# Mutational analysis of an antibody Fv against a Rhodococcus regulatory protein

The target was the AraC/XylS-type helix-turn-helix domain of the probable thc operon regulatory protein from Rhodococcus erythropolis.

Target sequence: RLAVDYLEAHAQQPLTVAQVARNVGVSVRSLQVGFQNSLGTTPMRQLKIIRMQKARKDLLRADPASEGVTEIAQRWGFLHVGRFAGEYKQTFGVSPSEDLRT

Starting heavy chain (HC) and light chain (LC) variable domains, each numbered sequentially: VH: EVQLVESGGGLVQPGRSLRLSCTASGFTDKSQIMDWVRQAPGKGLEWVAEIILGTKVVHTEYAESVKGRFTISRDDSKSIVYLQMNSLRTEDTALYYCTRTERIRLGGGKYTRIIVWGKGTTVTVSS VL: DIQMTQSPSSVSASVGDRVTITCRASQSIGSSLNWYQQKPGKAPKLLIYKASSLHSGVPSRFSGSGSGTDFTLTISSLQPEDFASYFCQQTSRYPITFGGGTKVEME

All structures and outcomes reflected a prediction model's view of the interface, and none came from laboratory measurement.

## The CDR-H2 and CDR-H3 loops

The first candidate combined HC Lys56→Tyr in CDR-H2 with HC Thr112→Gln in CDR-H3. Neither original residue had assignable contacts, because the starting design could not be placed reliably on the target. Relative to this initial baseline, the mutations weakened the predicted association. The placement remained uncertain and offered no structural explanation.

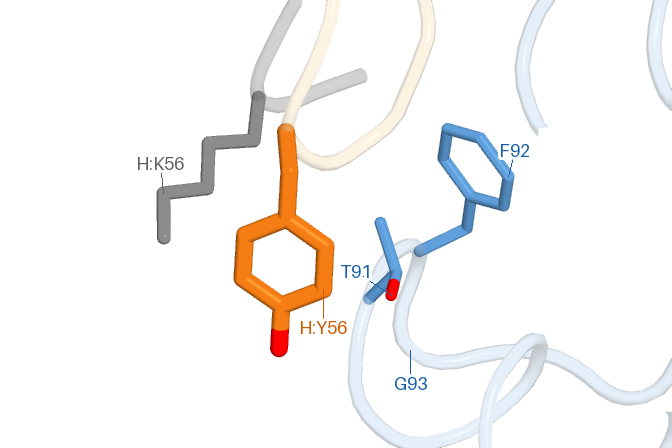
HC Lys56→Tyr, with the old binder laid onto the new pose, showing the old side chain in gray, the new one in orange and target Thr91, Phe92 and Gly93 in blue. Dashes in these pictures mark polar contacts in a single prediction; a bond that most other predictions lack is treated as absent in the text.

HC Lys56→Pro was next paired with HC Gly109→Ser in CDR-H3, again at positions without defined contacts. Predicted binding was stronger than for the starting design, and this candidate became the baseline. A credible pose emerged in which HC Ser109 hydrogen-bonded to target Asp63, while HC Pro56 had no consistent partner. The new hydroxyl may have anchored CDR-H3, or proline may have stiffened CDR-H2, but their effects could not be separated.

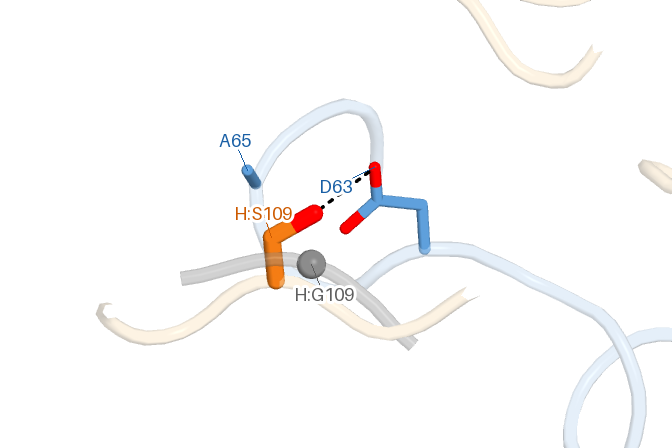
HC Gly109→Ser beside target Asp63 and Ala65.

HC Thr112→Ser and LC Ile96→Trp, in CDR-L3, altered two neighbors of target Arg61: the threonine had hydrogen-bonded to it and the isoleucine had rested against it. According to the model, the pair probably lowered affinity sharply. No dependable pose remained. Serine kept a hydroxyl, so the missing methyl group or the bulk of tryptophan seemed the likelier cause.

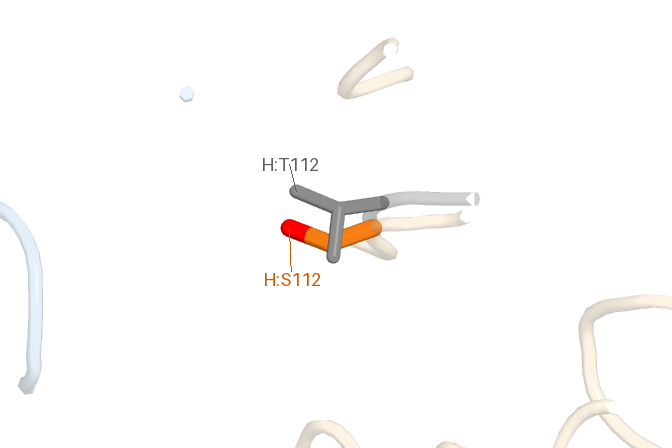
HC Thr112→Ser, with the old binder laid onto the new pose and no target residue near enough to draw.

HC Arg105→Leu in CDR-H3 was tried with LC His55→Gln in CDR-L2. The arginine had only grazed target Arg101 and Thr102, and the histidine had made no lasting contact. Compared with the baseline, the mutations weakened the modelled association. The binding mode became uncertain, which such marginal contacts did not explain.

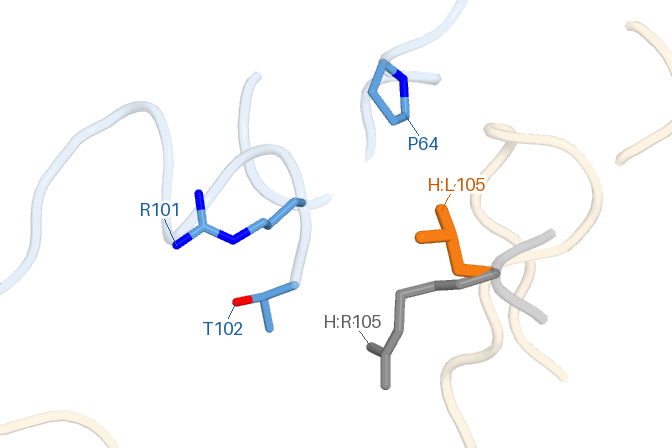
HC Arg105→Leu near target Pro64, Arg101 and Thr102.

## CDR-L3 and the heavy-chain loops

HC Arg105→Glu reversed the charge at that lightly engaged position and was accompanied by LC Arg93→Phe in CDR-L3. LC Arg93 had formed a salt bridge with target Glu67 while lying near the like charge of target Arg75. Against the baseline, computed binding was far weaker. The Fv had no reliable placement, possibly in part because phenylalanine could not replace the salt bridge.

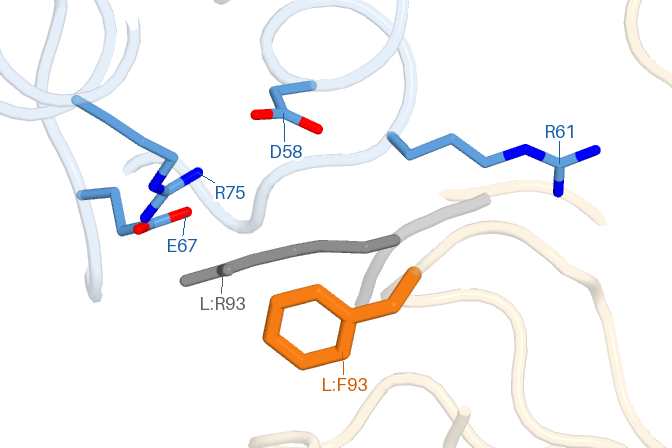
LC Arg93→Phe among target Asp58, Arg61, Glu67 and Arg75.

Another candidate joined HC Pro56→Glu, at a position without a regular partner, to HC Arg105→Leu, where arginine had brushed the target's C-terminus. The model indicated a probable large fall in affinity. No new contacts could be assigned. The fall exceeded that of the earlier candidate containing HC Leu105, suggesting that proline helped shape CDR-H2 or that an acid was unwelcome there.

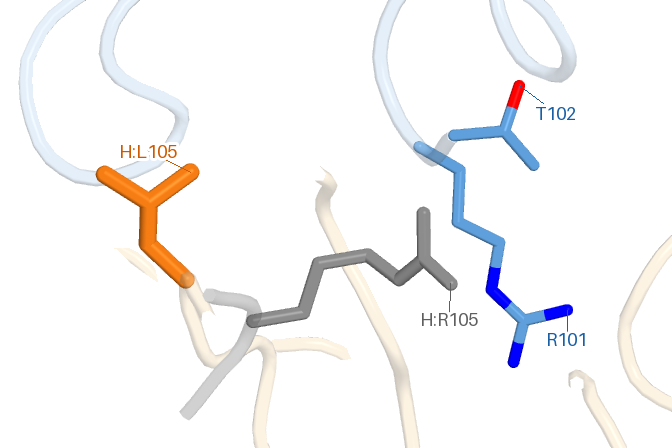
HC Arg105→Leu beside target Arg101 and Thr102.

HC Gln32→Asp changed a CDR-H1 residue with no persistent contact, while LC Arg93→Gly removed the side chain paired with target Glu67. Relative to the baseline, they weakened the predicted association. The pose was unresolved, plausibly reflecting the lost charge pair or a more flexible CDR-L3.

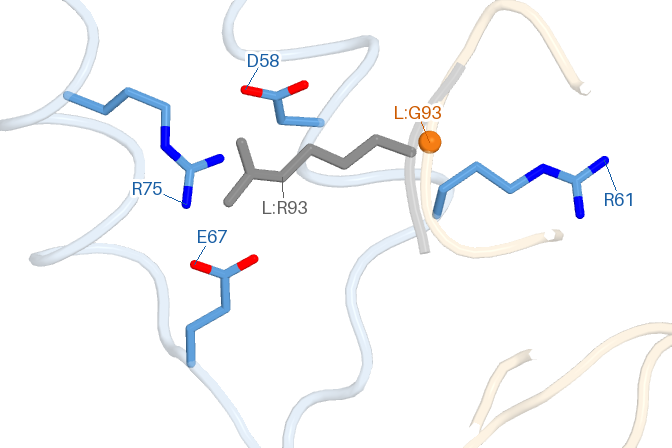
LC Arg93→Gly with target Asp58, Arg61, Glu67 and Arg75.

LC Ser92→Arg and LC Ile96→Trp enlarged two CDR-L3 residues. The serine had lightly touched target Arg61 and Ala62, and the isoleucine had packed against that same arginine. Modelled binding was much weaker than the baseline's, and no trustworthy pose was found. Both candidates carrying LC Trp96 had now fared badly, consistent with crowding, although added positive charge near target Arg61 could also have contributed.

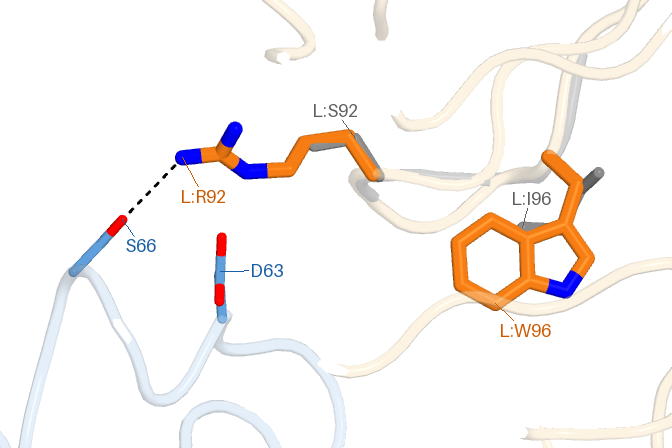
LC Ser92→Arg and LC Ile96→Trp near target Asp63 and Ser66, with the old binder laid onto the new pose.

HC Lys110→Tyr in CDR-H3 was combined with LC Tyr94→Glu in CDR-L3. The lysine had hydrogen-bonded to the backbone of target Leu59, Leu60, Leu100 and Thr102, bonded through its own backbone to target Asp63, and lain against target Pro64 and Thr102. LC Tyr94 had rested on target Lys57 and Arg61. By the model's estimate, affinity probably dropped steeply. The complex was no longer well defined. A lysine ammonium group can serve several carbonyls exposed at helix ends, a role that tyrosine was unlikely to fill.

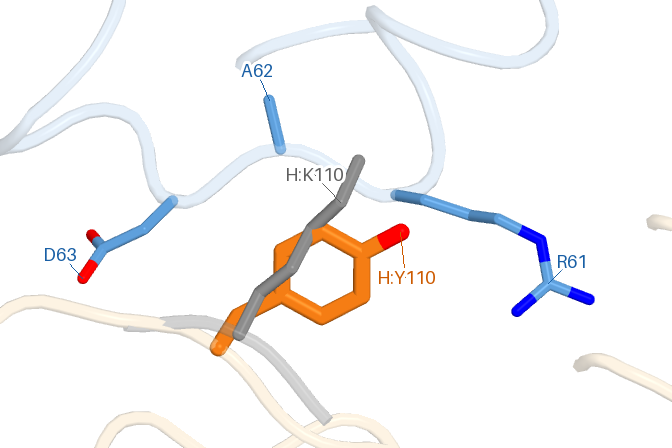
HC Lys110→Tyr near target Arg61, Ala62 and Asp63, with the old binder superposed on the new pose.

HC Thr112→Ser and LC Arg93→Lys replaced a hydrogen-bond partner of target Arg61 and the salt-bridge partner of target Glu67, respectively. The pair greatly weakened the computed association relative to the baseline. The pose became unreliable although both hydroxyl and charge were conserved, suggesting that side-chain shape or reach mattered at one or both sites.

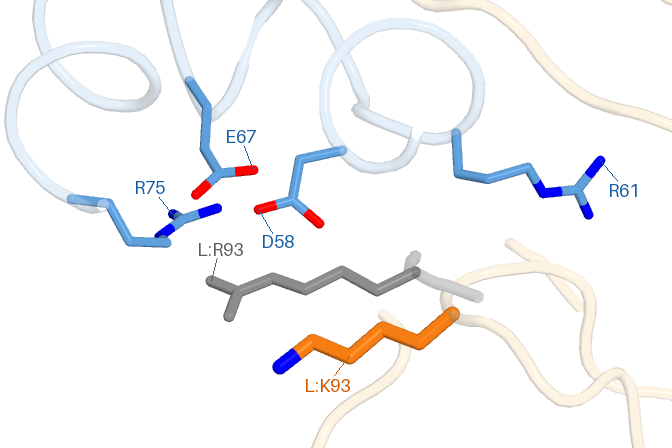
LC Arg93→Lys among target Asp58, Arg61, Glu67 and Arg75.

Within CDR-H3, HC Arg103→Glu changed a residue lying against target Thr102, and HC Lys110→Leu replaced the lysine bonded to the target backbone. Binding was predicted to be far weaker than for the baseline. No contacts could be read with confidence. Leucine has no side-chain hydrogen-bond donor, and the new glutamate may also have suited the target's C-terminal end poorly.

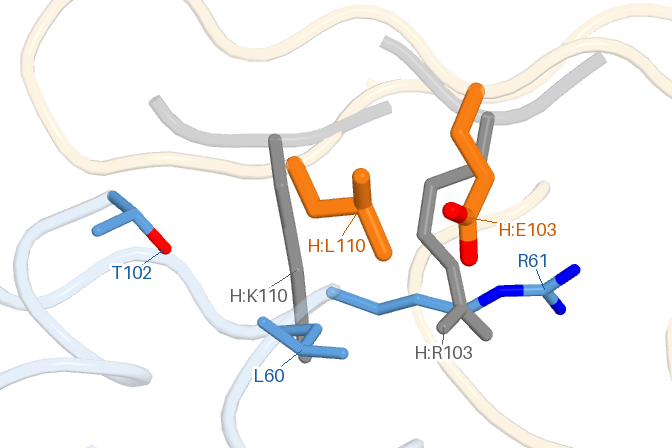
HC Lys110→Leu and HC Arg103→Glu with target Leu60, Arg61 and Thr102, the old binder being laid onto the new pose.

LC Arg93→Gln and LC Tyr94→Asp replaced, respectively, the charge facing target Glu67 and the ring lying on target Lys57 and Arg61. The model suggested that affinity was probably much reduced. The Fv again lacked a settled position. Every replacement of LC Arg93 and both acidic replacements of LC Tyr94 had accompanied losses, so either mutation could have been responsible.

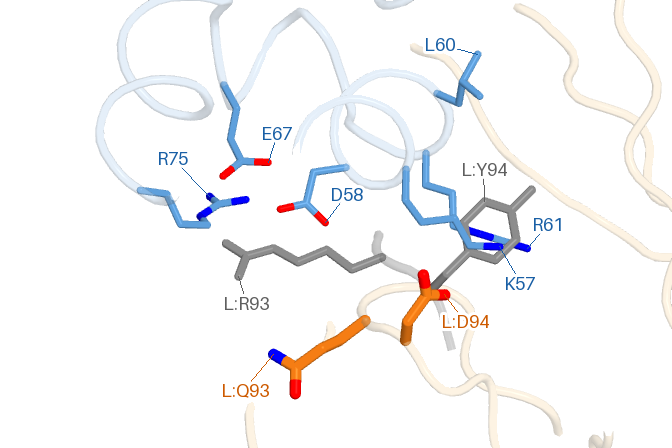
LC Tyr94→Asp and LC Arg93→Gln with target Lys57, Asp58, Leu60, Arg61, Glu67 and Arg75.

## The surface around target Leu60 and Arg61

HC Arg105→Leu was then combined with HC Thr112→Phe. The arginine had skimmed target Arg101 and Thr102, and the threonine had hydrogen-bonded to target Arg61. Relative to the baseline, these mutations strengthened the predicted association, and both were carried forward.

HC Leu105 packed against target Arg101, and HC Phe112 against target Arg61. CDR-H2 also engaged: HC Thr55 and the backbone of HC Val57 hydrogen-bonded to target Arg56, and HC Pro56 met target Gly93. A close approach between HC Lys67 and the like-charged target Lys57 disappeared, although HC Lys110 lost its backbone bond to target Asp63 and its packing on target Thr102. Aromatic rings sit well against arginine, and the leucine had appeared in two weaker candidates, so phenylalanine was a plausible contributor, though it was never tested alone.

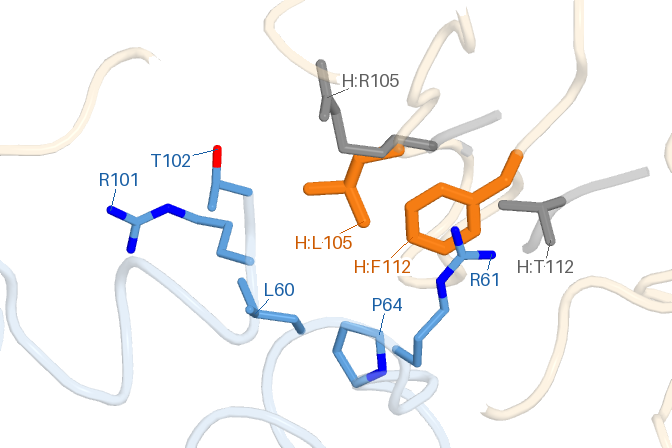
HC Arg105→Leu and HC Thr112→Phe with target Leu60, Arg61, Pro64, Arg101 and Thr102.

In CDR-H2, HC Ile52→Leu altered a residue touching target Leu60, and HC Thr55→Arg replaced a hydrogen-bond partner of target Arg56. Against the baseline, modelled binding was stronger, and this candidate took its place.

HC Leu52 kept the contact with target Leu60. HC Arg55 lay along target Leu60 and Asp99, formed a salt bridge with the aspartate, and hydrogen-bonded to the side chain and backbone of target Thr102. HC Leu105 also reached target Thr102, and HC Lys110 regained its backbone bond to target Asp63. The long arginine's contacts may have outweighed repulsion from nearby target Arg56, although a better fit of HC Leu52 could not be excluded.

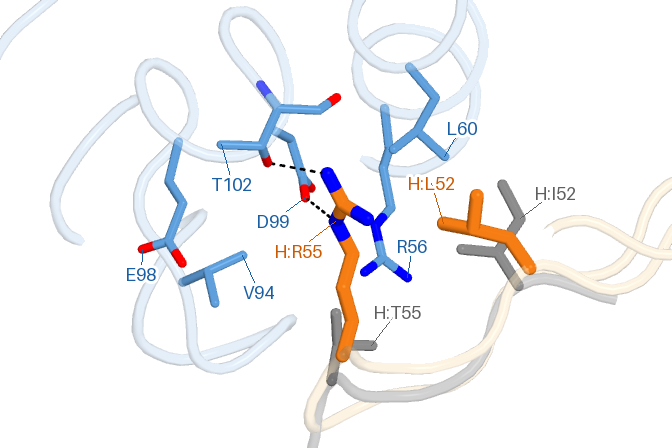
HC Thr55→Arg and HC Ile52→Leu with target Arg56, Leu60, Val94, Glu98, Asp99 and Thr102.

HC Glu50→Tyr in CDR-H2 and HC Phe112→Trp both concerned target Arg61, which the glutamate had held by a salt bridge and the phenylalanine by packing. According to the model, they probably lowered affinity. HC Trp112 still lay against the arginine, but HC Tyr50 merely brushed target Leu60. Among other rearrangements, HC Arg55 and HC Arg103 lost their bonds to the backbone of target Thr102. Removal of the salt bridge offered one explanation, and displacement by the larger rings another.

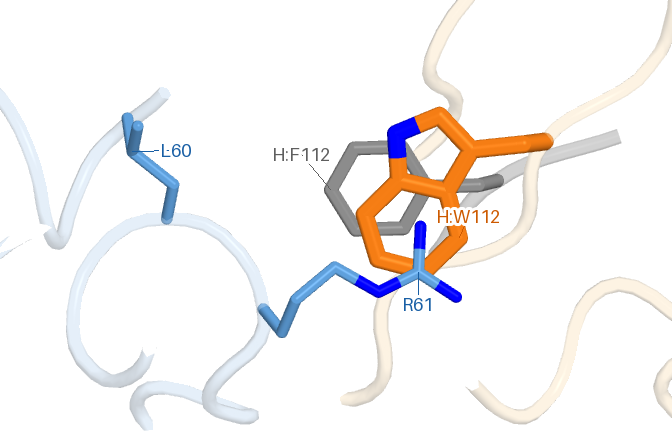
HC Phe112→Trp beside target Leu60 and Arg61.

## The target loop around Asp63

HC Ser109→Asn and LC Tyr94→Gln changed the serine bonded to target Asp63 and the ring resting on target Lys57 and Arg61. They left the predicted association essentially unaltered, and the baseline was retained. HC Asn109 touched target Asp63 without a hydrogen bond, and LC Gln94 kept only the contact with target Arg61. Elsewhere, losses included the HC Glu50 salt bridge, while gains included HC Arg55 packing on target Val94 and HC Arg103 bonding to the backbone of target Arg101. These shifts may have balanced out, and neutral amides appeared tolerable at both mutated positions.

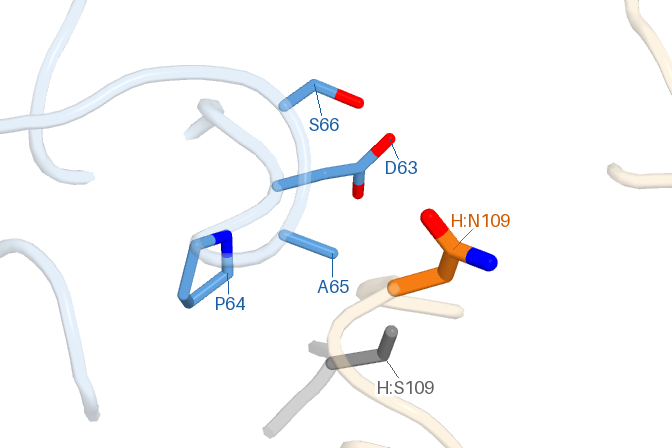
HC Ser109→Asn beside target Asp63, Pro64, Ala65 and Ser66.

HC Gly108→Met and HC Phe112→Gln were combined in CDR-H3. The glycine had shared a backbone-to-backbone hydrogen bond with target Ala65, and the phenylalanine had lain against target Arg61. Computed binding was far weaker than the baseline's, and no convincing pose survived. Methionine may have disturbed a turn that favored glycine, while glutamine lacked the aromatic face that had met the arginine.

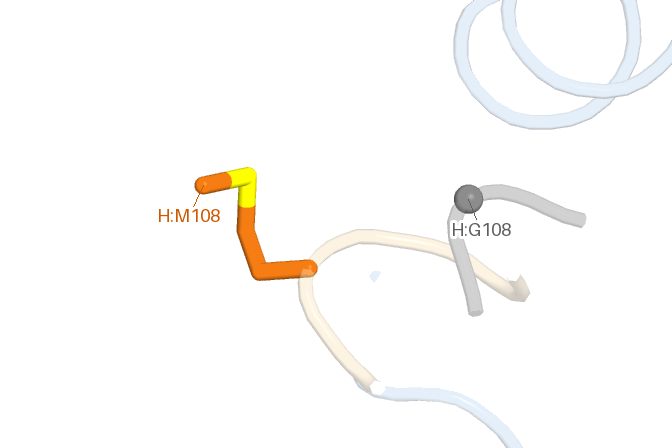
HC Gly108→Met, with the old binder laid onto the new pose and no target residue close enough to show.

## The interface as a whole

The best design carried HC Ile52→Leu, Thr55→Arg, Lys56→Pro, Arg105→Leu, Gly109→Ser and Thr112→Phe, with an unchanged LC. Its predicted binding was far better than that of the starting design, and its interface was modelled with moderate confidence.

Final sequence: VH: EVQLVESGGGLVQPGRSLRLSCTASGFTDKSQIMDWVRQAPGKGLEWVAEILLGRPVVHTEYAESVKGRFTISRDDSKSIVYLQMNSLRTEDTALYYCTRTERILLGGSKYFRIIVWGKGTTVTVSS VL: DIQMTQSPSSVSASVGDRVTITCRASQSIGSSLNWYQQKPGKAPKLLIYKASSLHSGVPSRFSGSGSGTDFTLTISSLQPEDFASYFCQQTSRYPITFGGGTKVEME

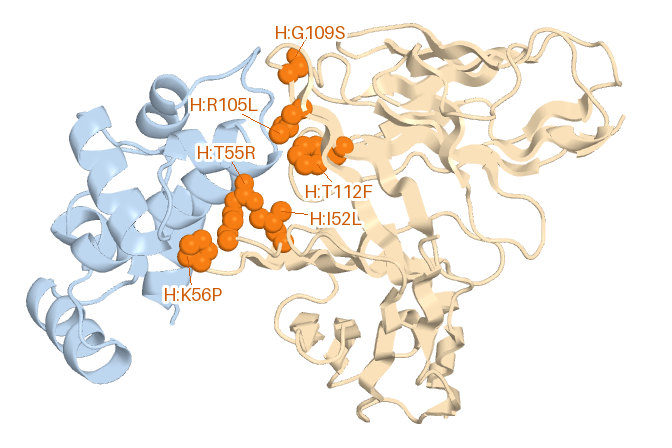
The final complex, with the target in pale blue, the binder in pale orange and side chains that differ from the start as orange spheres.

The predictions favored a binder that surrounded target Arg61 with an acid at HC 50, phenylalanine at HC 112, a moderately sized aliphatic residue at LC 96, and tyrosine or glutamine at LC 94. Alongside these, HC Leu52 and HC His59 covered target Leu60, and framework HC Glu61 paired with target Lys57. Long basic side chains were favored at HC 55, reaching target Asp99 and Thr102, and at HC 110, where lysine bonded to the target's exposed backbone. HC Arg103 and HC Leu105 also met target Thr102. The preferred loops had proline at HC 56, glycine at HC 108 and a small polar residue at HC 109.

The predictions disfavored replacing HC Lys110 or HC Glu50, placing tryptophan at LC 96, using serine or glutamine at HC 112, and introducing acids at LC 94 or HC 56, 103 or 105. They also favored keeping LC Arg93, although its salt bridge was not among the final design's contacts. Because every candidate carried two mutations, each of these single-position preferences remained an inference.